# Antibody Fv mutants against a DUF2789 domain-containing protein

The target is a DUF2789 domain-containing protein from *Saccharospirillum*.

Target sequence: MLTLQPDMKTLFEQLGLDSSPEAMEAFFGNHTLDPDEDVSEADFLSFEQRLTLARMRDEDAEWAEVVDTMETLLHKH

Starting Fv, numbered sequentially along each chain: VH: QVQLVQSGAEVKKPGASVKVSCKGSGYTSTNYFIHWVRQAPGQRLEWIGEIDAFWGTTYYNQKFKGRVTLTVDISASTAYMELSSLRSEDTAVYYCARSDIYSPDGGPRWVWGQGTLVTVSS VL: DVVMTQSPLSLPVTPGEPASISCRSSQSNLNKRRLIQLNWYLQKPGQSPQLLIYGVSNRYSGVPDRFSGSGSGTDFTLKISRVEAEDVGVYYCMQYNLNTSTFGQGTKVEIK

The two are predicted to dock like this:
């Protein structure tokens, strides 16, 4: 089930978010996490989105790298 | 508006299997979870498991240890729960429920099916 | 395994009076990841369950403001400020987390 190609566009699609380059850029521009918070603590995500990210990170090393990248981008404001 | 319609009541003997369907309509999103919950007569609600309808990833209550299989046919908008090696204590109403992963209008969206009575008797 | 314990299990009420239902989790799972959601459901007689409160205190769409939820850690409360006849049924708390979900035993609310 998690054999799909792990990339940021597919991650946004899994979260039910618009995955166009413009929408992803806007998402990272409009949201931030404190440097000590991980993405499962993001109040701007639904519980189900946060649950999905945590499950991906726990279950697949390649997907974990994509989730880590998302988290890093949210820290860099 | 999203609706979930479940398959009809079933009567089974111990040791048999049952497959309950849960057909959705009125969808505006393809990213959702389907939960399965049962309620034996006079008892509490009991969570059976959940499936991510897009990726097919499943999570099960350990109590059902390999007796339950959850699947989804995305093209038919239909989720299935199969429970094998039935016992009399599996007699219950089985519900499906959909939760959307994301709702742009801000809140979770939870919709329940009408329930399917499964009776297991010798 | 997580156990969710509700109190009381039966709650006869007079219309117009307040009602309060408590729910206790056997394990506090409030940690850094905050991947535990505490929900309240109502199952009216002869009906499927319906969501009332999600994430401890957030009212689901269409739920009247006489319903409110509160709590943290292991202890949670659902309150109905003025019970109406349509509020009868069985109320369940549910802990929804990373790997599993668990319902409480239910609290049957009925008119005296």
């Amino acid at each position: 089930m998690l054999t799909l190609q792990p990339d940021m566009k597919t991650l946004f699609e899994q979260l039910g978010l618009d995955s166009s380059p413009e929408a992803m850029e806007a998402f990272f521009g409009n949201h931030t996490l404190d440097p000590d918070e991980d993405v499962s603590e993001a109040d701007f995500l639904s519980f189900e989105q946060r649950l999905t990210l945590a499950r991906m990170r726990d279950e697949d090393a390649e997907w974990a790298e994509v989730v880590d990248t998302m988290e890093t981008l949210l820290h860099k404001h | 508006q999203v609706q979930l319609v479940q398959s009809g009541a079933e009567v089974k003997k111990p040791g048999a299997s049952v497959k309950v369907s849960c057909k959705g309509s009125g969808y505006t999103s393809t990213n959702y979870f389907i939960h399965w919950v049962r309620q034996a007569p006079g008892q509490r609600l009991e969570w059976i498991g959940e499936i991510d309808a897009f990726w097919g990833t499943t999570y099960y209550n350990q109590k059902f240890k390999g007796r339950v299989t959850l699947t989804v046919d995305i093209s038919a908008s239909t989720a299935y729960m199969e429970l094998s090696s039935l016992r009399s204590e599996d007699t219950a109403v089985y519900y499906c429920a959909r939760s959307d992963i994301y709702s742009p209008d801000g809140g979770p969206r939870w919709v329940w099916g009408q329930g399917t009575l499964v009776t297991v008797s010798s | 395994d997580v156990v969710m314990t509700q109190s009381p299990l039966s709650l006869p009420v007079t219309p117009g009076e307040p009602a309060s239902i408590s729910c206790r989790s056997s394990q506090s799972n409030l940690n850094k990841r905050r991947l535990i959601q505490l929900n309240w459901y109502l199952q009216k007689p002869g009906q499927s369950p319906q969501l009332l409160i999600y994430g401890v205190s957030n009212r689901y769409s269409g739920v009247p403001d006489r319903f409110s939820g509160s709590g943290s850690g292991t202890d949670f409360t659902l309150k109905i400020s003025r019970v109406e006849a349509e509020d009868v049924g069985v109320y369940y708390c549910m802990q929804y987390n990373l790997n599993t979900s668990t319902f409480g035993q239910g609290t049957k609310v009925e008119i005296k």

All structures and binding effects are computational predictions, not experimental measurements.

## The light-chain loops and CDR-H3

The first mutant combines heavy-chain p.Thr57Val with light-chain p.Arg34Tyr/p.Gln37Ile. Thr57 grazes target Glu59, Arg34 contacts target Glu41, Asp43 and Arg50, and Gln37 rests on target Phe47. Set against the starting design, the initial reference, its predicted binding is far inferior. No reliable complex emerges, leaving the cause unresolved.

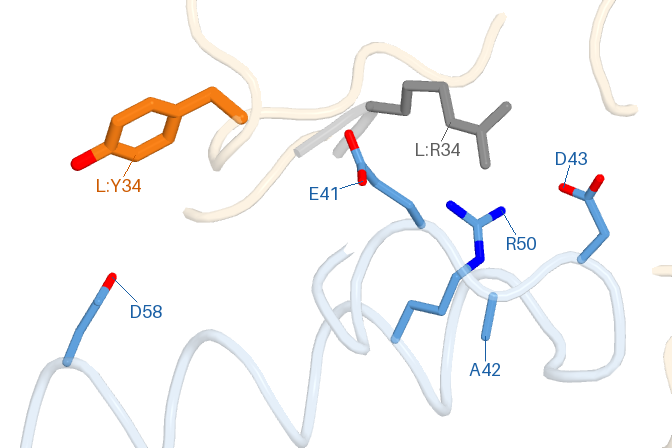
Light-chain p.Arg34Tyr overlaid on the reference pose, with the old side chain gray, the new orange, and target residues including Glu41, Asp43 and Arg50 blue. Here and below, any dashes link polar atoms that lie close in one sampled model; the text follows the consensus of the predictions, so the two can differ.

Heavy-chain p.Ser103Tyr and light-chain p.Tyr96Leu replace a serine without stable contacts and a tyrosine lying against target Phe47 and Leu51. This mutant is predicted to be much the stronger binder and becomes the reference. Tyr103 meets target Ser46 and hydrogen-bonds to Glu48, Leu96 keeps Phe47, and light-chain Arg33 gains a salt bridge to target Asp38. The added polar contacts may help, but neither mutation can be credited alone.

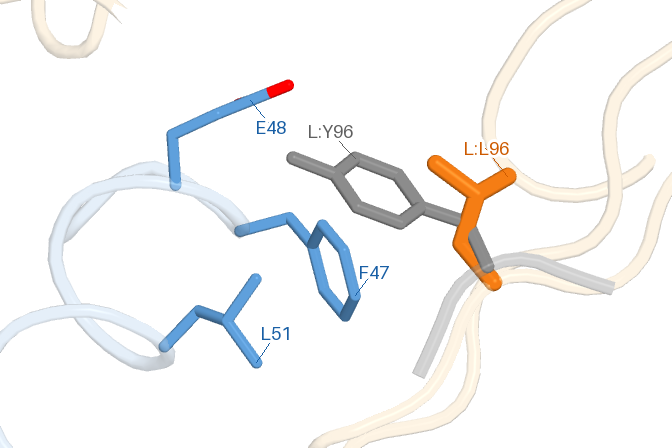
Light-chain p.Tyr96Leu beside target Phe47, Glu48 and Leu51.

Heavy-chain p.Phe33Glu and light-chain p.Arg33Lys alter a ring covering target Glu48 and Leu51 and an arginine paired with target Asp38 and Glu41. With both in place, modelled engagement is far worse than the reference's. The pose shifts: Glu33 pairs with target Arg55, while Lys33 forms no salt bridge. A carboxylate probably suits the surface beside Glu48 and Leu51 poorly.

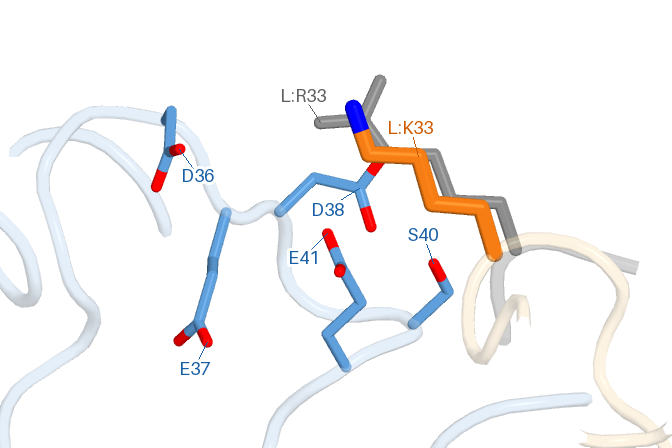
Light-chain p.Arg33Lys beside target Asp36, Asp38 and Glu41.

Heavy-chain p.Tyr102Thr/p.Tyr103Ser removes one ring from target Gly16, Leu17 and Gln49 and another from Ser46 and Glu48. The predicted interaction is preserved, and the reference stays. Neither small residue makes lasting contact, but a new salt bridge between heavy-chain Asp52 and target Arg55 may compensate.

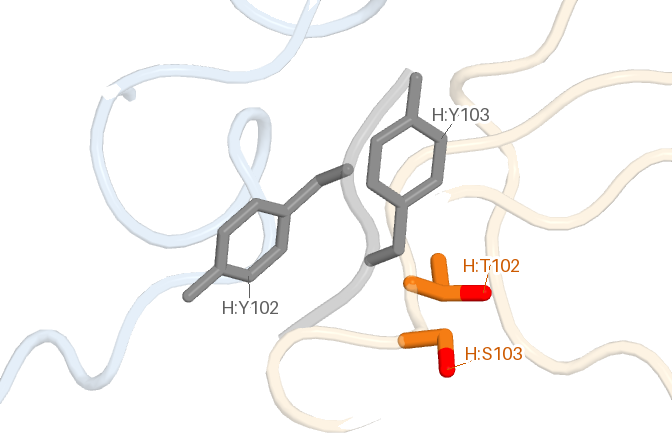
Heavy-chain p.Tyr102Thr/p.Tyr103Ser, with the reference overlaid on the new pose and no target residue near enough to draw.

Heavy-chain p.Tyr59Asp accompanies light-chain p.Ile36Met. Tyr59 lies against target Arg55 and hydrogen-bonds to Glu59, whereas Ile36 only brushes target Phe47. The computed hold on the target is far weaker. No dependable pose is obtained, although aspartate would plausibly lose the ring's packing and repel Glu59.

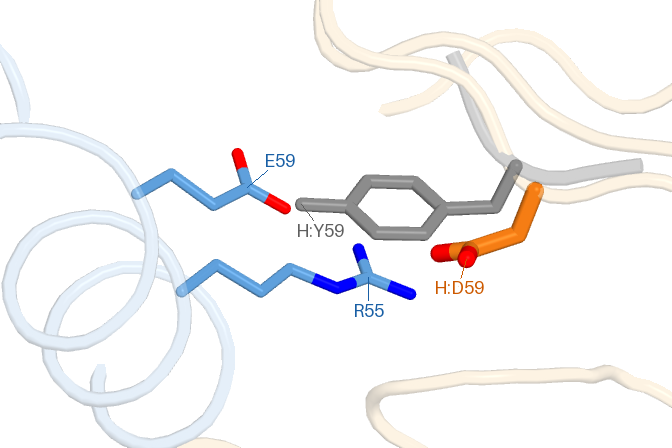
Heavy-chain p.Tyr59Asp overlaid on the reference pose, beside target Arg55 and Glu59.

Light-chain p.Arg33Gln/p.Leu35Met/p.Leu96Lys changes the arginine paired with target Asp38 and Glu41, a leucine on Ser40, Arg50 and Leu51, and another on Phe47. Against the reference, which is retained, predicted binding is indistinguishable. Gln33 hydrogen-bonds to Asp38, Met35 additionally reaches Phe47, and Lys96 keeps Phe47 but approaches target Arg55. Extra packing may offset the less favorable charges.

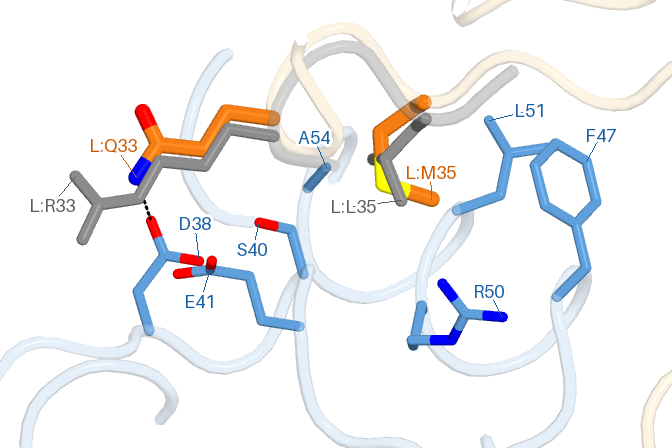
Light-chain p.Arg33Gln/p.Leu35Met beside target Asp38, Phe47, Arg50 and Leu51.

Light-chain p.Ile36Val/p.Gln37Phe alters two neighbors of target Phe47, of which only the glutamine sits firmly against it. This mutant is predicted to be the weaker binder. Phe37 spreads across target Phe47, Arg50 and Leu51, but heavy-chain Phe33 loses Leu51, suggesting that added bulk disturbs neighboring contacts.

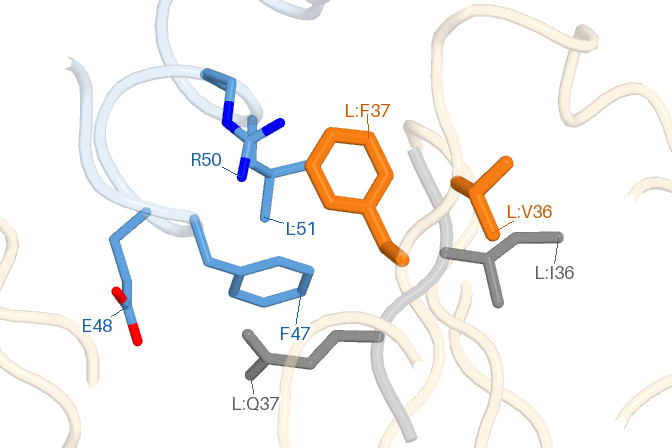
Light-chain p.Ile36Val/p.Gln37Phe beside target Phe47, Arg50 and Leu51.

Heavy-chain p.Ile34Met joins light-chain p.Leu96Tyr/p.Asn97Ser. Ile34 has no persistent target contact, Leu96 touches target Phe47, and Asn97 skims target Leu51 and Arg55. With these in place, modelled engagement is better, and the mutant becomes the reference. The restored Tyr96 spans target Phe47, Glu48 and Leu51, while Met34 and Ser97 add no contacts. Broader aromatic packing is a plausible cause, though indirect effects of the other mutations cannot be excluded.

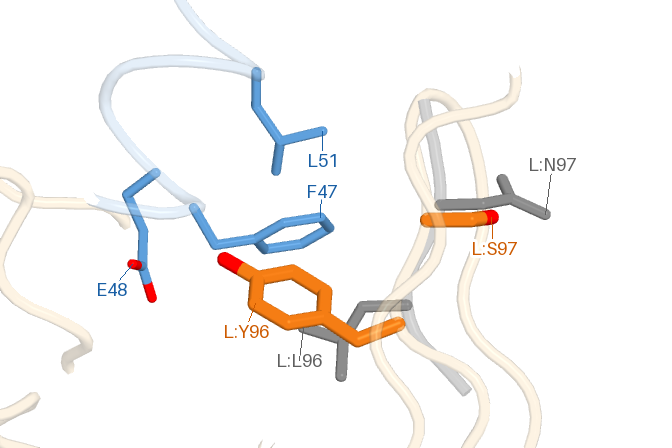
Light-chain p.Leu96Tyr/p.Asn97Ser beside target Phe47, Glu48 and Leu51.

Light-chain p.Asn99Tyr replaces a residue with no regular partner on the target. The predicted interaction is strengthened, and the mutation is carried forward. Tyr99 lies against target Arg55 and hydrogen-bonds to Asp58. Here the gain belongs to a single mutation, probably because the longer side chain brings both a ring and a hydroxyl to this charged stretch of helix.

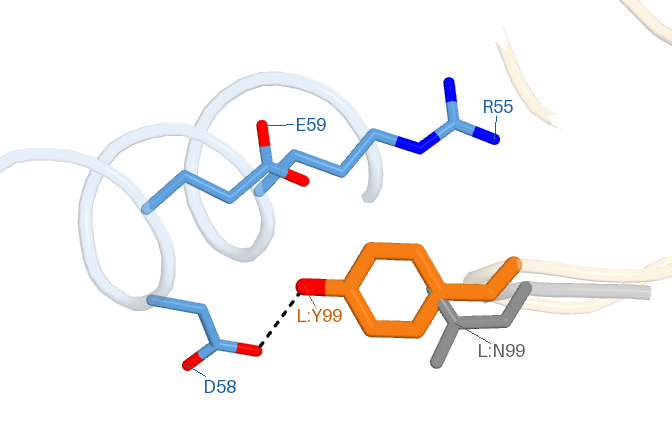
Light-chain p.Asn99Tyr beside target Arg55, Asp58 and Glu59.

## The heavy-chain loops at the target's N-terminal region

Heavy-chain p.Trp55Asp is paired with light-chain p.Arg34Glu. Trp55 contacts target Leu2, Leu4, Gln14, Met56 and Trp63, while Arg34 forms a salt bridge with target Glu41. The computed hold is essentially unchanged, and the reference stands. Asp55 hydrogen-bonds to Gln14 and the Leu2 backbone. Glu34 disengages, but light-chain Lys32 pairs with target Asp43, perhaps substituting for the arginine.

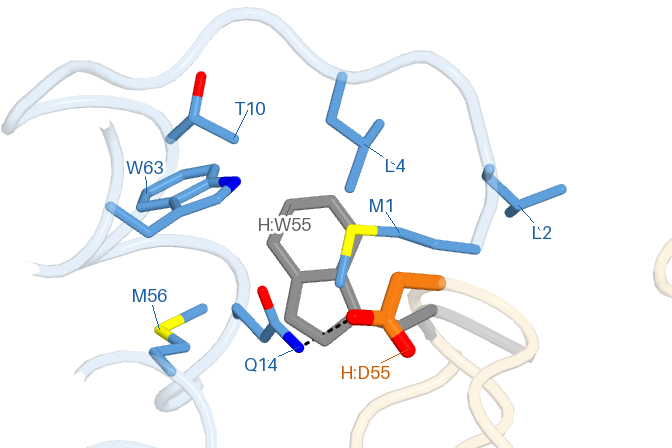
Heavy-chain p.Trp55Asp beside target Leu2, Leu4, Gln14, Met56 and Trp63.

Heavy-chain p.Asn31Ser/p.Trp55Ser and light-chain p.Arg33Asp replace an asparagine bonded to the backbone of target Glu13 and Gln14, the same tryptophan, and an arginine now paired with target Asp58. Predicted binding is superior to that of the reference, which this mutant replaces. Ser31 keeps the Glu13 bond, Ser55 makes only glancing contact, and Asp33 has no stable partner. These losses do not explain the gain, which may arise elsewhere: heavy-chain Phe54 reaches target Thr10, and light-chain Leu98 and Tyr99 add contacts with target Arg55 and Glu59, respectively.

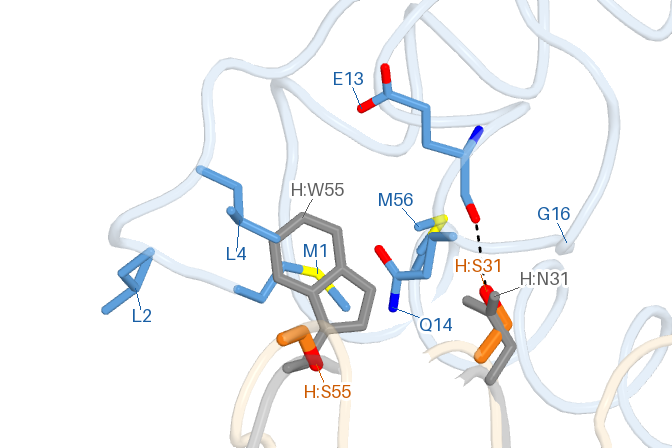
Heavy-chain p.Asn31Ser/p.Trp55Ser beside target Leu4, Glu13, Gln14 and Gly16.

Heavy-chain p.Tyr102His exchanges the ring resting on target Gly16 and Leu17. The mutant is predicted to be neither stronger nor weaker and is not retained. His102 keeps both contacts and adds a hydrogen bond to target Gln49, apparently with little net benefit.

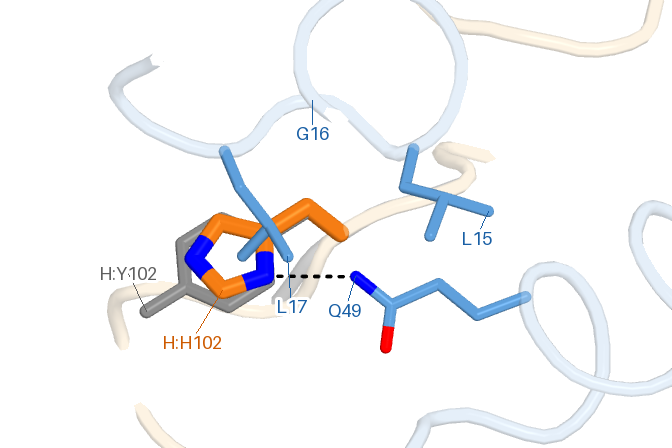
Heavy-chain p.Tyr102His beside target Gly16, Leu17 and Gln49.

Heavy-chain p.Phe54Leu/p.Ser99Ala alters a ring covering target Leu4, Thr10, Glu13 and Gln14 and a serine grazing Glu48. In the model, the target is engaged about as well as by the reference, which stays. Leu54 retains only Gln14, Ala99 remains marginal, and heavy-chain Asp52 loses its hydrogen bond to Gln14. The lost contacts therefore seem to contribute little.

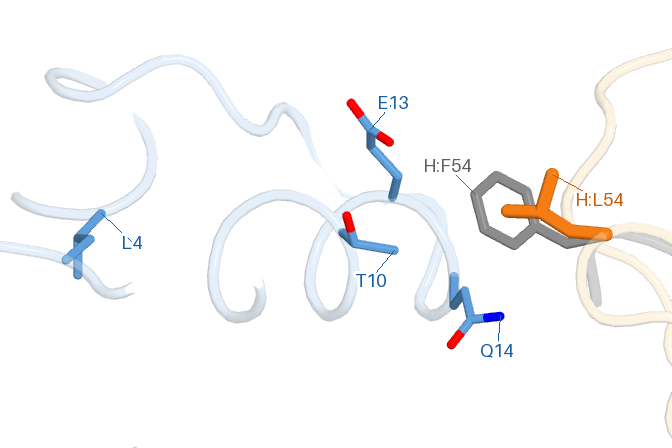
Heavy-chain p.Phe54Leu beside target Leu4, Thr10, Glu13 and Gln14.

## The target's Phe47–Glu59 helix and its flanks

In heavy-chain p.Ser55Leu/p.Tyr59Met/p.Tyr103Ile, the outgoing serine brushes target Leu4 and Gln14, and the tyrosines hydrogen-bond to target Glu59 and Glu48, respectively. The predicted interaction is weakened. Leu55 settles against target Gln14, Met56 and Trp63, but Met59 keeps only Arg55 and Ile103 loses contact. Light-chain Tyr99 also releases Glu59, so lost hydrogen bonds may outweigh the added hydrophobic packing.

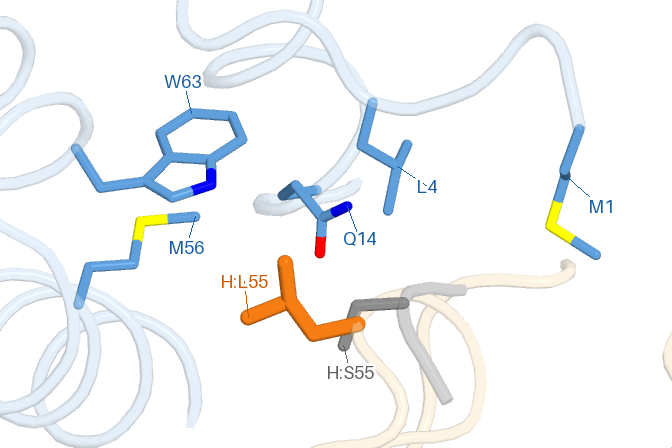
Heavy-chain p.Ser55Leu beside target Gln14, Met56 and Trp63.

Heavy-chain p.Asp52Gly/p.Asp100Tyr accompanies light-chain p.Tyr99Glu. Asp52 hydrogen-bonds to target Gln14, Asp100 skims target Glu48, and Tyr99 bonds to target Asp58 and Glu59. The computed hold is far weaker. Without a trustworthy pose, repulsion between Glu99 and that acidic pair is only one possible explanation.

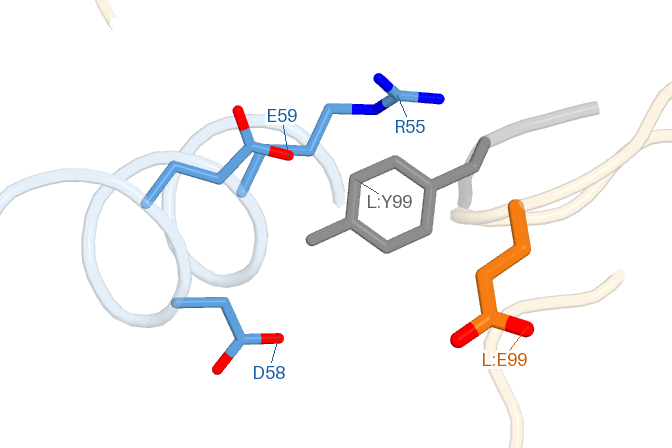
Light-chain p.Tyr99Glu beside target Arg55, Asp58 and Glu59.

Heavy-chain p.Ile101Pro and light-chain p.Arg34Glu replace an isoleucine seated among target Leu15, Glu48 and Gln49 and an arginine engaging target Glu41, Asp43 and Arg50. Against the reference, predicted binding is inferior. Pro101 keeps a backbone hydrogen bond to target Ser46 but loses Gln49, and Glu34 again disengages. This time light-chain Lys32 gains no substitute salt bridge, which may matter, although the proline could also be responsible.

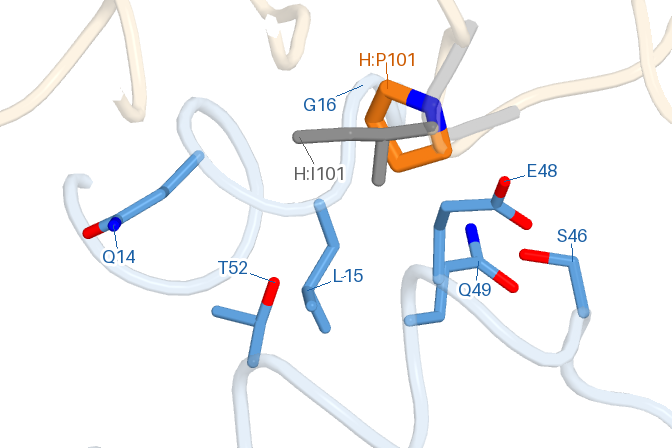
Heavy-chain p.Ile101Pro beside target Leu15, Ser46, Glu48 and Gln49.

Heavy-chain p.Phe33Trp/p.Phe54Pro and light-chain p.Arg34Tyr change the ring on target Glu48 and Leu51, the ring on the target's N-terminal region, and the arginine paired with target Asp43. This mutant is predicted to be much the weaker binder. Trp33 additionally reaches target Arg55, Pro54 keeps only target Gln14, and Tyr34 touches target Ser40 and Glu41 without a salt bridge. Light-chain Tyr96 loses Glu48, possibly through crowding by the tryptophan, though the three effects cannot be separated.

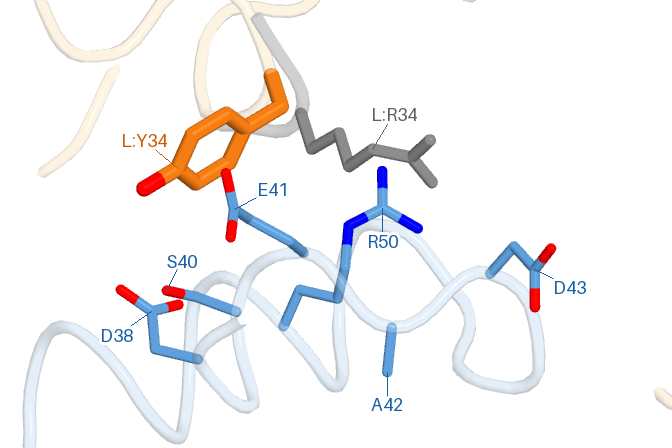
Light-chain p.Arg34Tyr beside target Ser40, Glu41, Asp43 and Arg50.

Heavy-chain p.Phe54Ile and light-chain p.Tyr99Ile remove the ring over target Leu4, Thr10, Glu13 and Gln14 and the tyrosine bonded to target Asp58 and Glu59. With both in place, modelled engagement is far worse, and no reliable complex is obtained. Since leucine is tolerated at heavy-chain position 54, losing Tyr99 is the likelier cause.

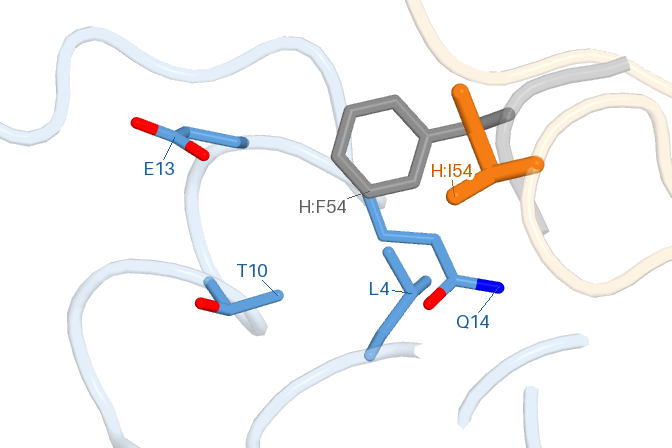
Heavy-chain p.Phe54Ile overlaid on the reference pose, beside target Leu4, Thr10, Glu13 and Gln14.

## The interface as a whole

The best design carries heavy-chain p.Asn31Ser/p.Ile34Met/p.Trp55Ser/p.Ser103Tyr and light-chain p.Arg33Asp/p.Asn97Ser/p.Asn99Tyr. Its interface is confidently modelled, and its predicted binding is far better than the starting design's.

Final sequence: VH: QVQLVQSGAEVKKPGASVKVSCKGSGYTSTSYFMHWVRQAPGQRLEWIGEIDAFSGTTYYNQKFKGRVTLTVDISASTAYMELSSLRSEDTAVYYCARSDIYYPDGGPRWVWGQGTLVTVSS VL: DVVMTQSPLSLPVTPGEPASISCRSSQSNLNKDRLIQLNWYLQKPGQSPQLLIYGVSNRYSGVPDRFSGSGSGTDFTLKISRVEAEDVGVYYCMQYSLYTSTFGQGTKVEIK

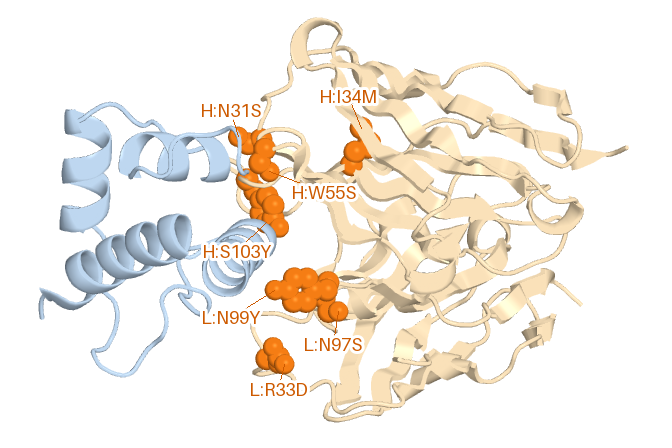
The final complex, with the target pale blue, the binder pale orange, and side chains differing from the start as orange spheres.

The predictions favor aromatic and aliphatic side chains along the target's Phe47–Glu59 helix. Heavy-chain Phe33 and Ile101 and light-chain Leu35, Tyr96 and Leu98 cover the surface around target Phe47, Glu48 and Leu51, while heavy-chain Glu50 pairs with target Arg55. Near target Asp58 and Glu59, hydrogen-bonding tyrosines are preferred at heavy-chain position 59 and, on the most direct evidence, light-chain position 99. Light-chain Arg34 suits the acidic loop around target Asp43, although a nearby lysine may substitute.

Heavy-chain positions 54, 55 and 102 can accept smaller side chains. Judging from combined mutations, the predictions disfavor acids at heavy-chain positions 33 and 59 or light-chain position 99, tyrosine at light-chain position 34, and extra bulk at heavy-chain position 33 or light-chain position 37, even where that bulk adds contacts.